# A nanobody on the helical face of a response regulatory domain

The surface this nanobody covers is a helical face where glutamates and glutamines lie beside a few hydrophobic side chains. It belongs to a response regulatory domain-containing protein from Candidatus Falkowbacteria. All structures and binding effects described here come from computer prediction, not from laboratory measurement.

The target: MGTQTKATILIVDDEQVIRDLLRRCLEGNDYEVLLAQNGSEGVRIFLENQGKINLIILDMLMPGGMGGEQVLGQIREVDAQVKVLICSGFFSPDHMEILRQLGIAGIIKKPCLPREFMQEVEKALQP

The starting nanobody: QVQLQESGGGLVQAGGSLRLSCAASGRTSSVFVMGWFRQAPGKEREFVAAVLRYSGIAYYADSVKGRFTISRDNAKNTVFLQMNSLKPEDTAVYYCAGARSSRGLKSSEGYLYWGKGTQVTVSS

Predicted starting complex, target first:
């Protein structure tokens, strides 16, 4: 598409309903969206698009494969600056400390309203 | 902070092997690179090998490729350097080092955390 967009956002979430909902919210607000259905695909897409992705929305619990902490770690090995919002229904204090060490722009607790989601996205993309 | 402790150094005849270990403790999640440097008397500290914490990609100095293998056990926060076909030129103090960025990982200036070193002596 030749349409000018505000930014490019990668969604990494293994639930199709969630990916589709978030994509619609973001595209409706003039963001370009890339989708990954699991952690390994998320890392692959990020590496293929280095420098083009401004924000990653990352689900922490993706059973059967690479979890969100591993995804975040691999991204940080190559990019210290890309903004990452963590999405989860559960957070433990130990996990929060690891996330803080790796560097995150914020957290989105599931479930959330589209307005609250968009507020966190716009906050994370501020300098 | 992060503390690094080397072990496994010693005296070995040329052609022999040694395995170095480096145990990391503290706030290690953001230590993305673990590596080995070495310094012989009167010489500058030089890069030997490094491995990335999450992806596992390894890097080697040309002088050790094919002879040394770096690996890591993330469950134990430990990095290993398997040194085979040792030469007298490999004689040095070997330092474990850690970095929070993979940029410039072959330069000692990029590393924030350092062990105290372990002596490796290769006799002819």
């Amino acid at each position: 598409m030749g349409t000018q967009t505000k930014a490019t956002i990668l969604i990494v979430d293994d639930e199709q309903v969630i990916r589709d909902l978030l994509r619609r919210c973001l595209e409706g607000n003039d963001y370009e969206v890339l989708l990954a259905q699991n952690g390994s695909e998320g890392v692959r897409i990020f590496l293929e698009n280095q420098g083009k992705i401004n924000l990653i929305i990352l689900d922490m619990l993706m059973p059967g494969g690479m979890g969100g902490e591993q995804v975040l770690g691999q991204i940080r090995e190559v990019d210290a600056q890309v903004k990452v919002l963590i999405c989860s229904g559960f957070f433990s204090p130990d996990h929060m400390e690891i996330l803080r060490q790796l560097g995150i722009a914020g957290i989105i607790k599931k479930p959330c309203l589209p307005r609250e989601f968009m507020q966190e996205v716009e906050k994370a993309l501020q300098p | 902070q992060v503390q690094l402790q080397e072990s496994g150094g010693g005296l070995v005849q040329a052609g022999g092997s040694l395995r170095l270990s480096c145990a990391a403790s503290g706030r290690t999640s953001s230590v993305f690179v673990m590596g080995w440097f070495r310094q012989a008397p009167g010489k500058e500290r030089e890069f030997v090998a490094a491995v990335l914490r999450y992806s596992g990609i390894a890097y080697y100095a040309d002088s050790v490729k094919g002879r040394f293998t770096i690996s890591r056990d993330n469950a134990k926060n430990t990095v290993f350097l398997q040194m085979n076909s040792l030469k007298p030129e490999d004689t040095a103090v070997y330092y474990c080092a850690g970095a929070r960025s993979s940029r410039g990982l072959k330069s000692s200036e990029g590393y924030l955390y350092w062990g105290k070193g372990t002596q490796v002596t290769v006799s002819s």

Residues are numbered sequentially along each chain, not by an antibody scheme. Each mutant is made from the best design so far and compared with it, beginning with the starting nanobody.

## The loops around the target's Glu77

After Y54T in CDR2, does the binder hold the target more or less avidly? Far less avidly, the prediction says. The binder's Tyr54 packs against the target's Gln70, Gly73, Gln74, Glu77 and Leu102, while its backbone hydrogen-bonds to Gln70 and Glu77. With threonine there is no reliable pose, perhaps because so short a side chain cannot span that patch.

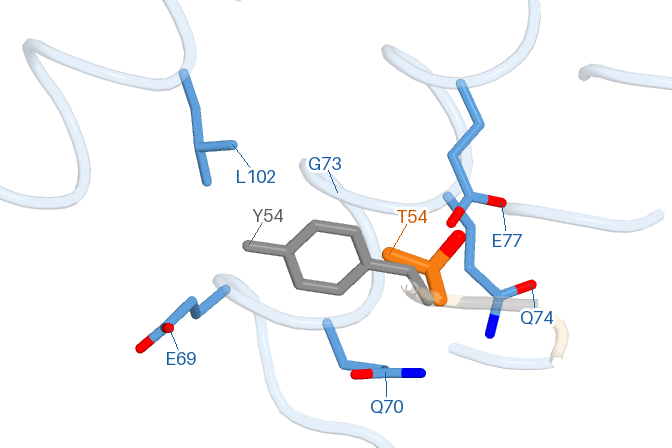
Y54T, overlaid on the earlier pose near the target's Gln70, Gly73, Gln74 and Glu77, with the old side chain gray, the new one orange and target residues blue. These views use one predicted model apiece and draw its polar contacts as dashes; some don't hold up in repeat predictions, and the text doesn't count them.

If the binder carried F32N in CDR1, would its binding get stronger? No, it is predicted to weaken. The binder's Phe32 rests on the target's Arg76, Glu77 and Leu102, and the asparagine mutant finds no convincing placement. Even charged residues have greasy stems, which a small polar amide probably covers poorly.

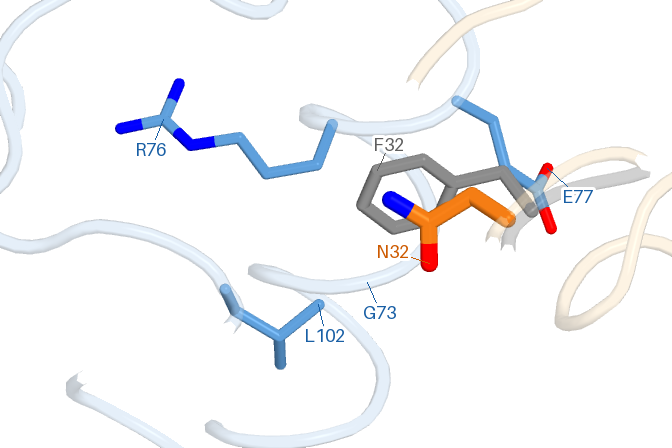
F32N beside the target's Arg76, Glu77 and Leu102.

Is binding lost with Y54H? Yes, computed binding declines sharply. Histidine keeps an aromatic ring at this CDR2 position, but a smaller, more polar one, and the pose becomes uncertain. Aromatic character alone does not seem to be enough.

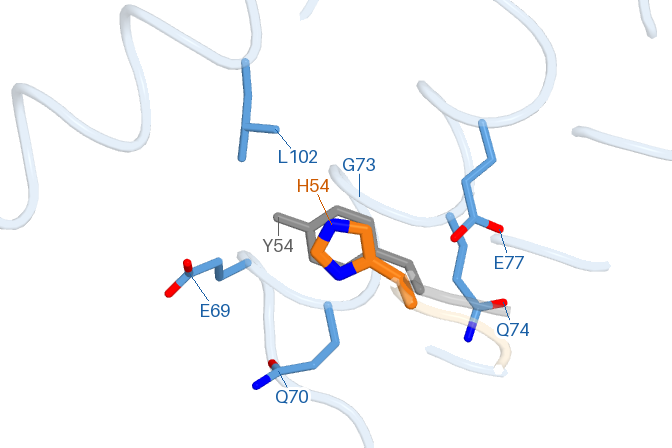
Y54H among the target's Gln70, Gly73, Gln74, Glu77 and Leu102.

With F32W in CDR1 and S102R in CDR3, does the binder hold on more or less avidly? Less avidly, by prediction. The binder's Trp32 keeps the target's Arg76 and Leu102 but loses Glu77, while its Arg102 hydrogen-bonds to the Glu77 backbone just as serine did. Elsewhere, the binder's Tyr54 gains a hydrogen bond to the target's Glu69, and its Ser29 lets go of the target's Gln101. The bulkier ring may shift CDR1, but neither mutation can be blamed alone.

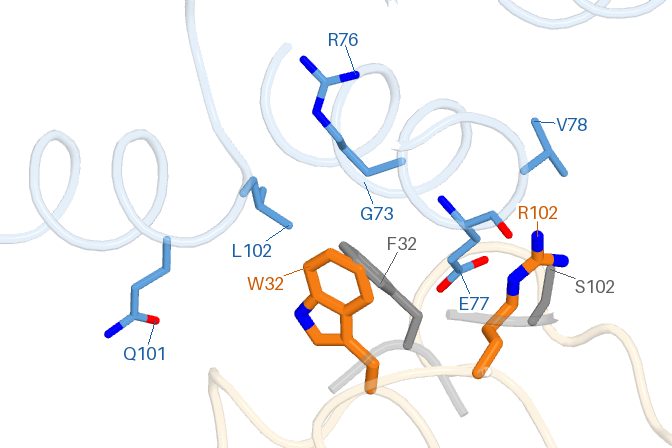
F32W and S102R near the target's Arg76, Glu77, Gln101 and Leu102.

Would Y54V make binding stronger? No, it is expected to be much weaker. Valine is hydrophobic, but has little of tyrosine's reach, and no dependable pose emerges.

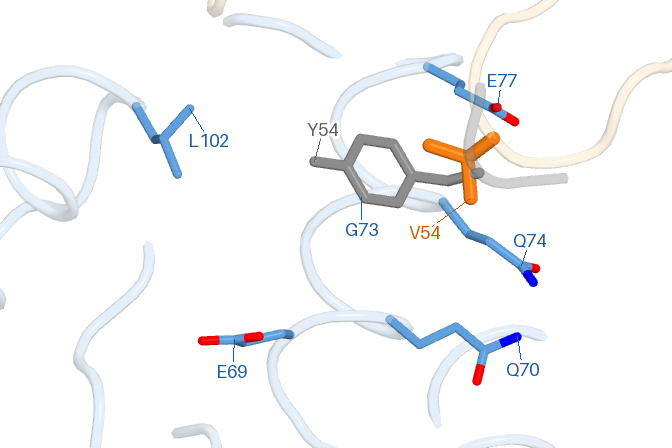
Y54V beside the target's Gln70, Gly73, Gln74 and Glu77.

Is binding lost with Y54S? Yes, modelled binding falls steeply, and the binder's placement is unclear. Serine offers a hydroxyl without the ring beneath it, so the missing packing surface is a likely cause.

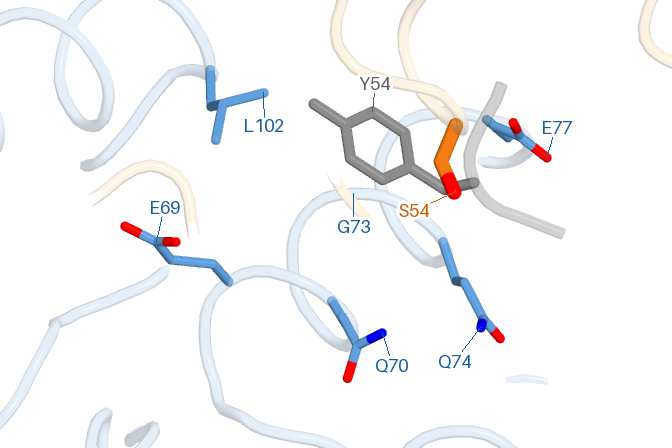
Y54S facing the target's Gln70, Gly73, Gln74 and Glu77.

After Y54I, is binding more or less avid? Much less avid, according to the prediction, again without a trustworthy pose. The target's Gly73 has no side chain, leaving a stretch of helix where a flat ring can lie. Branched isoleucine presumably fits there less well.

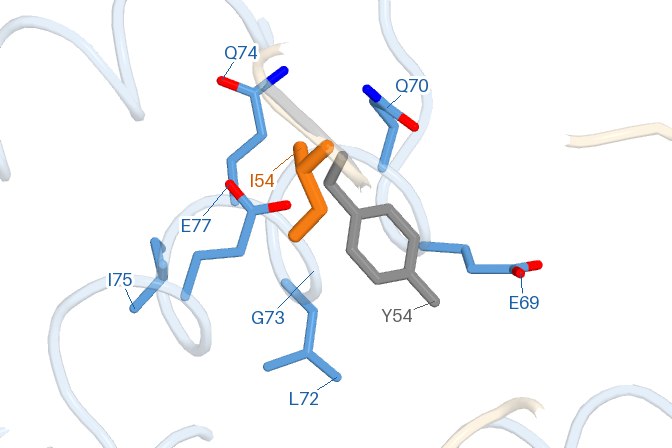
Y54I, overlaid on the earlier pose near the target's Gln70, Gly73, Gln74 and Glu77.

If the binder carried Y54D, would it bind more strongly? No, predicted binding weakens greatly and no pose is well supported. Aspartate gives up the ring like the other small replacements, and its negative charge may also be unwelcome near the target's Glu69 and Glu77.

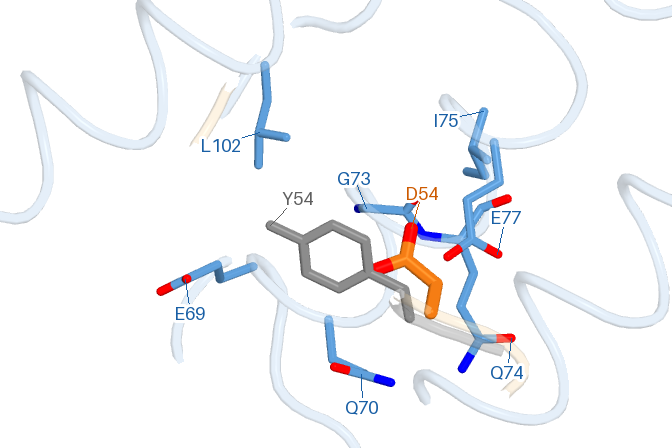
Y54D, overlaid on the earlier pose near the target's Glu69, Gly73 and Glu77.

Is binding lost with S29V in CDR1 and S55K in CDR2? Yes, the computed decline is large. The binder's Ser29 packs on the target's Gln101 and hydrogen-bonds to it through the backbone. The binder's Ser55 packs on the target's Gln74 and bonds to Glu77 through both backbone and side chain. The double mutant cannot be placed with confidence. Lysine might seem a good partner for glutamate, yet may be too long to replace serine's close fit, though the two mutations cannot be separated.

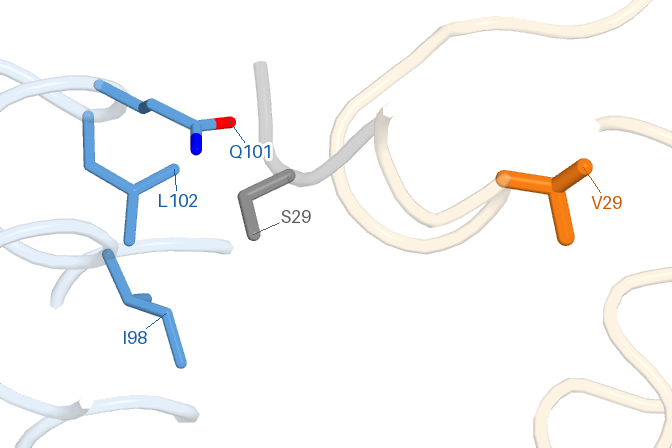
S29V, overlaid on the earlier pose beside the target's Ile98, Gln101 and Leu102.

## The edge around the target's Gln101

After R27L in CDR1, does the binder hold the target more or less avidly? Apparently neither, as predicted binding looks unchanged. The binder's Arg27 forms a salt bridge with the target's Glu97 and packs on Gln101, but also sits close to the target's positively charged Arg100. Leucine keeps only the packing. Losing an attraction and a repulsion together may roughly cancel, and the starting design remains the best so far.

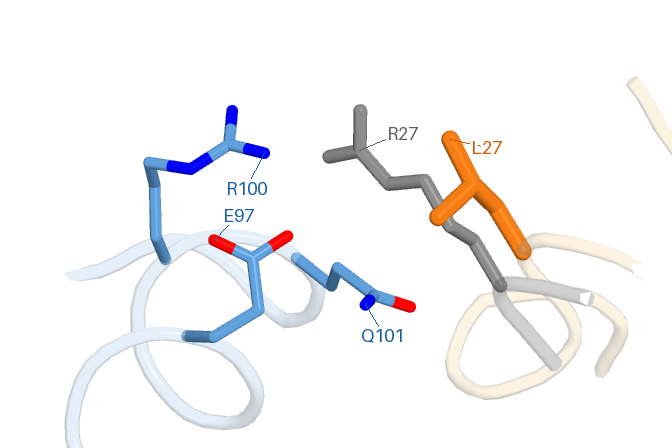
R27L near the target's Glu97, Arg100 and Gln101.

If the binder carried R27I and S29Y, would its binding get stronger? Yes, it is predicted to strengthen. The binder's Ile27 gives up arginine's contacts and makes no steady ones of its own. Its Tyr29 packs on the target's Ile98 as well as Gln101, reaching hydrophobic surface that serine missed. That is a plausible source of the gain, although neither mutation is tested alone. Both carry forward into the new best design so far.

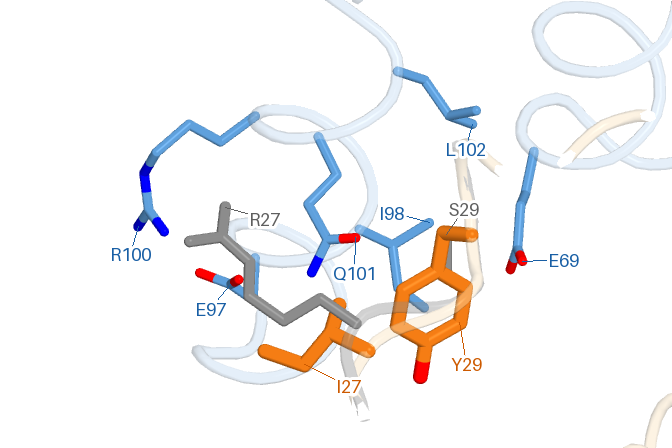
R27I and S29Y by the target's Glu97, Ile98, Arg100 and Gln101.

## Across CDR1 and CDR2

Is binding lost with I27R and Y54F? Yes, modelled binding declines. The binder's restored Arg27 packs on the target's Gln101 without regaining its salt bridge. Its Phe54 keeps all of tyrosine's packing partners, but lacks a backbone hydrogen bond to the target's Gln74 that Tyr54 makes in the best design so far. The pose survives, which supports the value of a six-membered ring here. Either the missing hydroxyl or the returning charge could account for the decline.

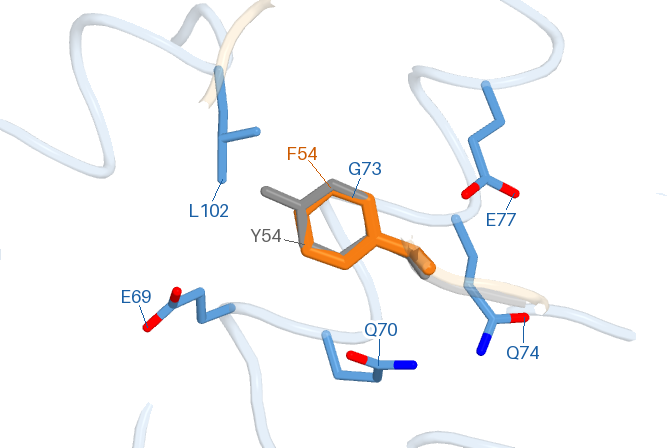
Y54F against the target's Gln70, Gly73, Gln74, Glu77 and Leu102.

After S30G in CDR1, is binding more or less avid? Less avid, the prediction suggests. Serine and glycine both merely graze the target's Gln101, so the contacts do not explain this result.

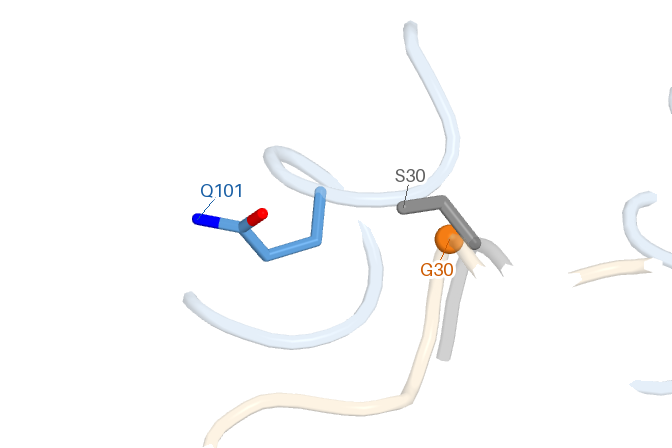
S30G next to the target's Gln101.

Would F32L make binding stronger? Yes, computed binding improves. The binder's Leu32 still packs on the target's Arg76 and Glu77, though it no longer reaches Leu102. Meanwhile the binder's Ser30 settles against the target's Gln101 and gains a backbone hydrogen bond to it. A smaller side chain that stays hydrophobic, unlike asparagine, may let CDR1 sit closer. Leu32 joins Ile27 and Tyr29 in the best design so far.

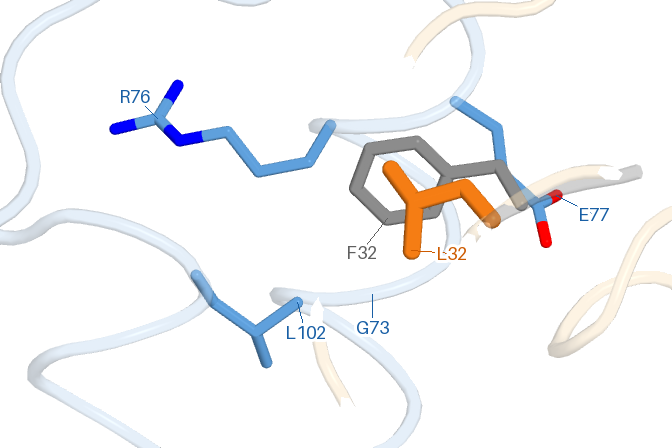
F32L beside the target's Arg76, Glu77 and Leu102.

Is binding lost with S30G now that Leu32 is present? No, the prediction shows a gain. The binder's Gly30 only brushes the target's Gln101 and Leu102, and the backbone bonds from binder positions 29 and 30 to Gln101 disappear. In exchange, the binder's Ile27 and Tyr29 pack on the target's Glu97, and the binder's own Arg100, in CDR3, hydrogen-bonds to the Gln101 backbone. Glycine's flexibility may allow this rearrangement. The same mutation fared worse alongside Phe32, so its effect appears to depend on its neighbors. This time it is kept.

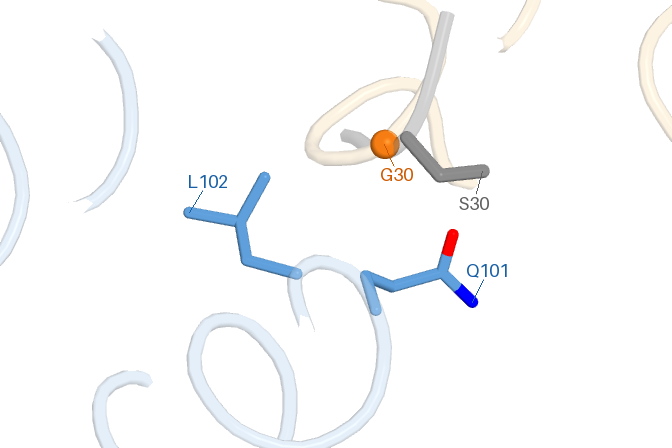
S30G near the target's Gln101 and Leu102.

## The whole interface

The best design overall carries R27I, S29Y, S30G and F32L, all in CDR1. It has a confidently modelled interface and is predicted to bind far better than the starting nanobody.

Its sequence: QVQLQESGGGLVQAGGSLRLSCAASGITYGVLVMGWFRQAPGKEREFVAAVLRYSGIAYYADSVKGRFTISRDNAKNTVFLQMNSLKPEDTAVYYCAGARSSRGLKSSEGYLYWGKGTQVTVSS

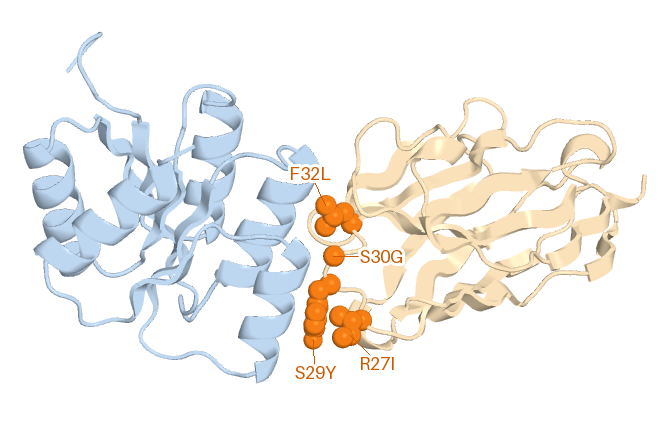
The final complex, with the target pale blue, the binder pale orange and the side chains that differ from the start shown as orange spheres.

The predictions favor a binder that keeps Tyr54 lying across the target's Gly73, in contact with Gln70, Gln74, Glu77 and Leu102. The target's Glu77 is a hub, receiving packing from the binder's Leu32 and Leu52 and hydrogen bonds from its Arg53, Tyr54, Ser55 and Ser102. Binder position 32 does best with a medium-sized hydrophobic side chain.

Around the target's Glu97, Ile98 and Gln101, the predictions favor packing by the binder's Ile27 and Tyr29, with no need for the original salt bridge. The binder's Arg100 adds hydrogen bonds to Gln101, and Gly30 is favored only with Leu32 in place. They argue most strongly against smaller polar, charged or branched side chains at binder position 54 and against S29V combined with S55K, and also against asparagine at position 32 or F32W combined with S102R.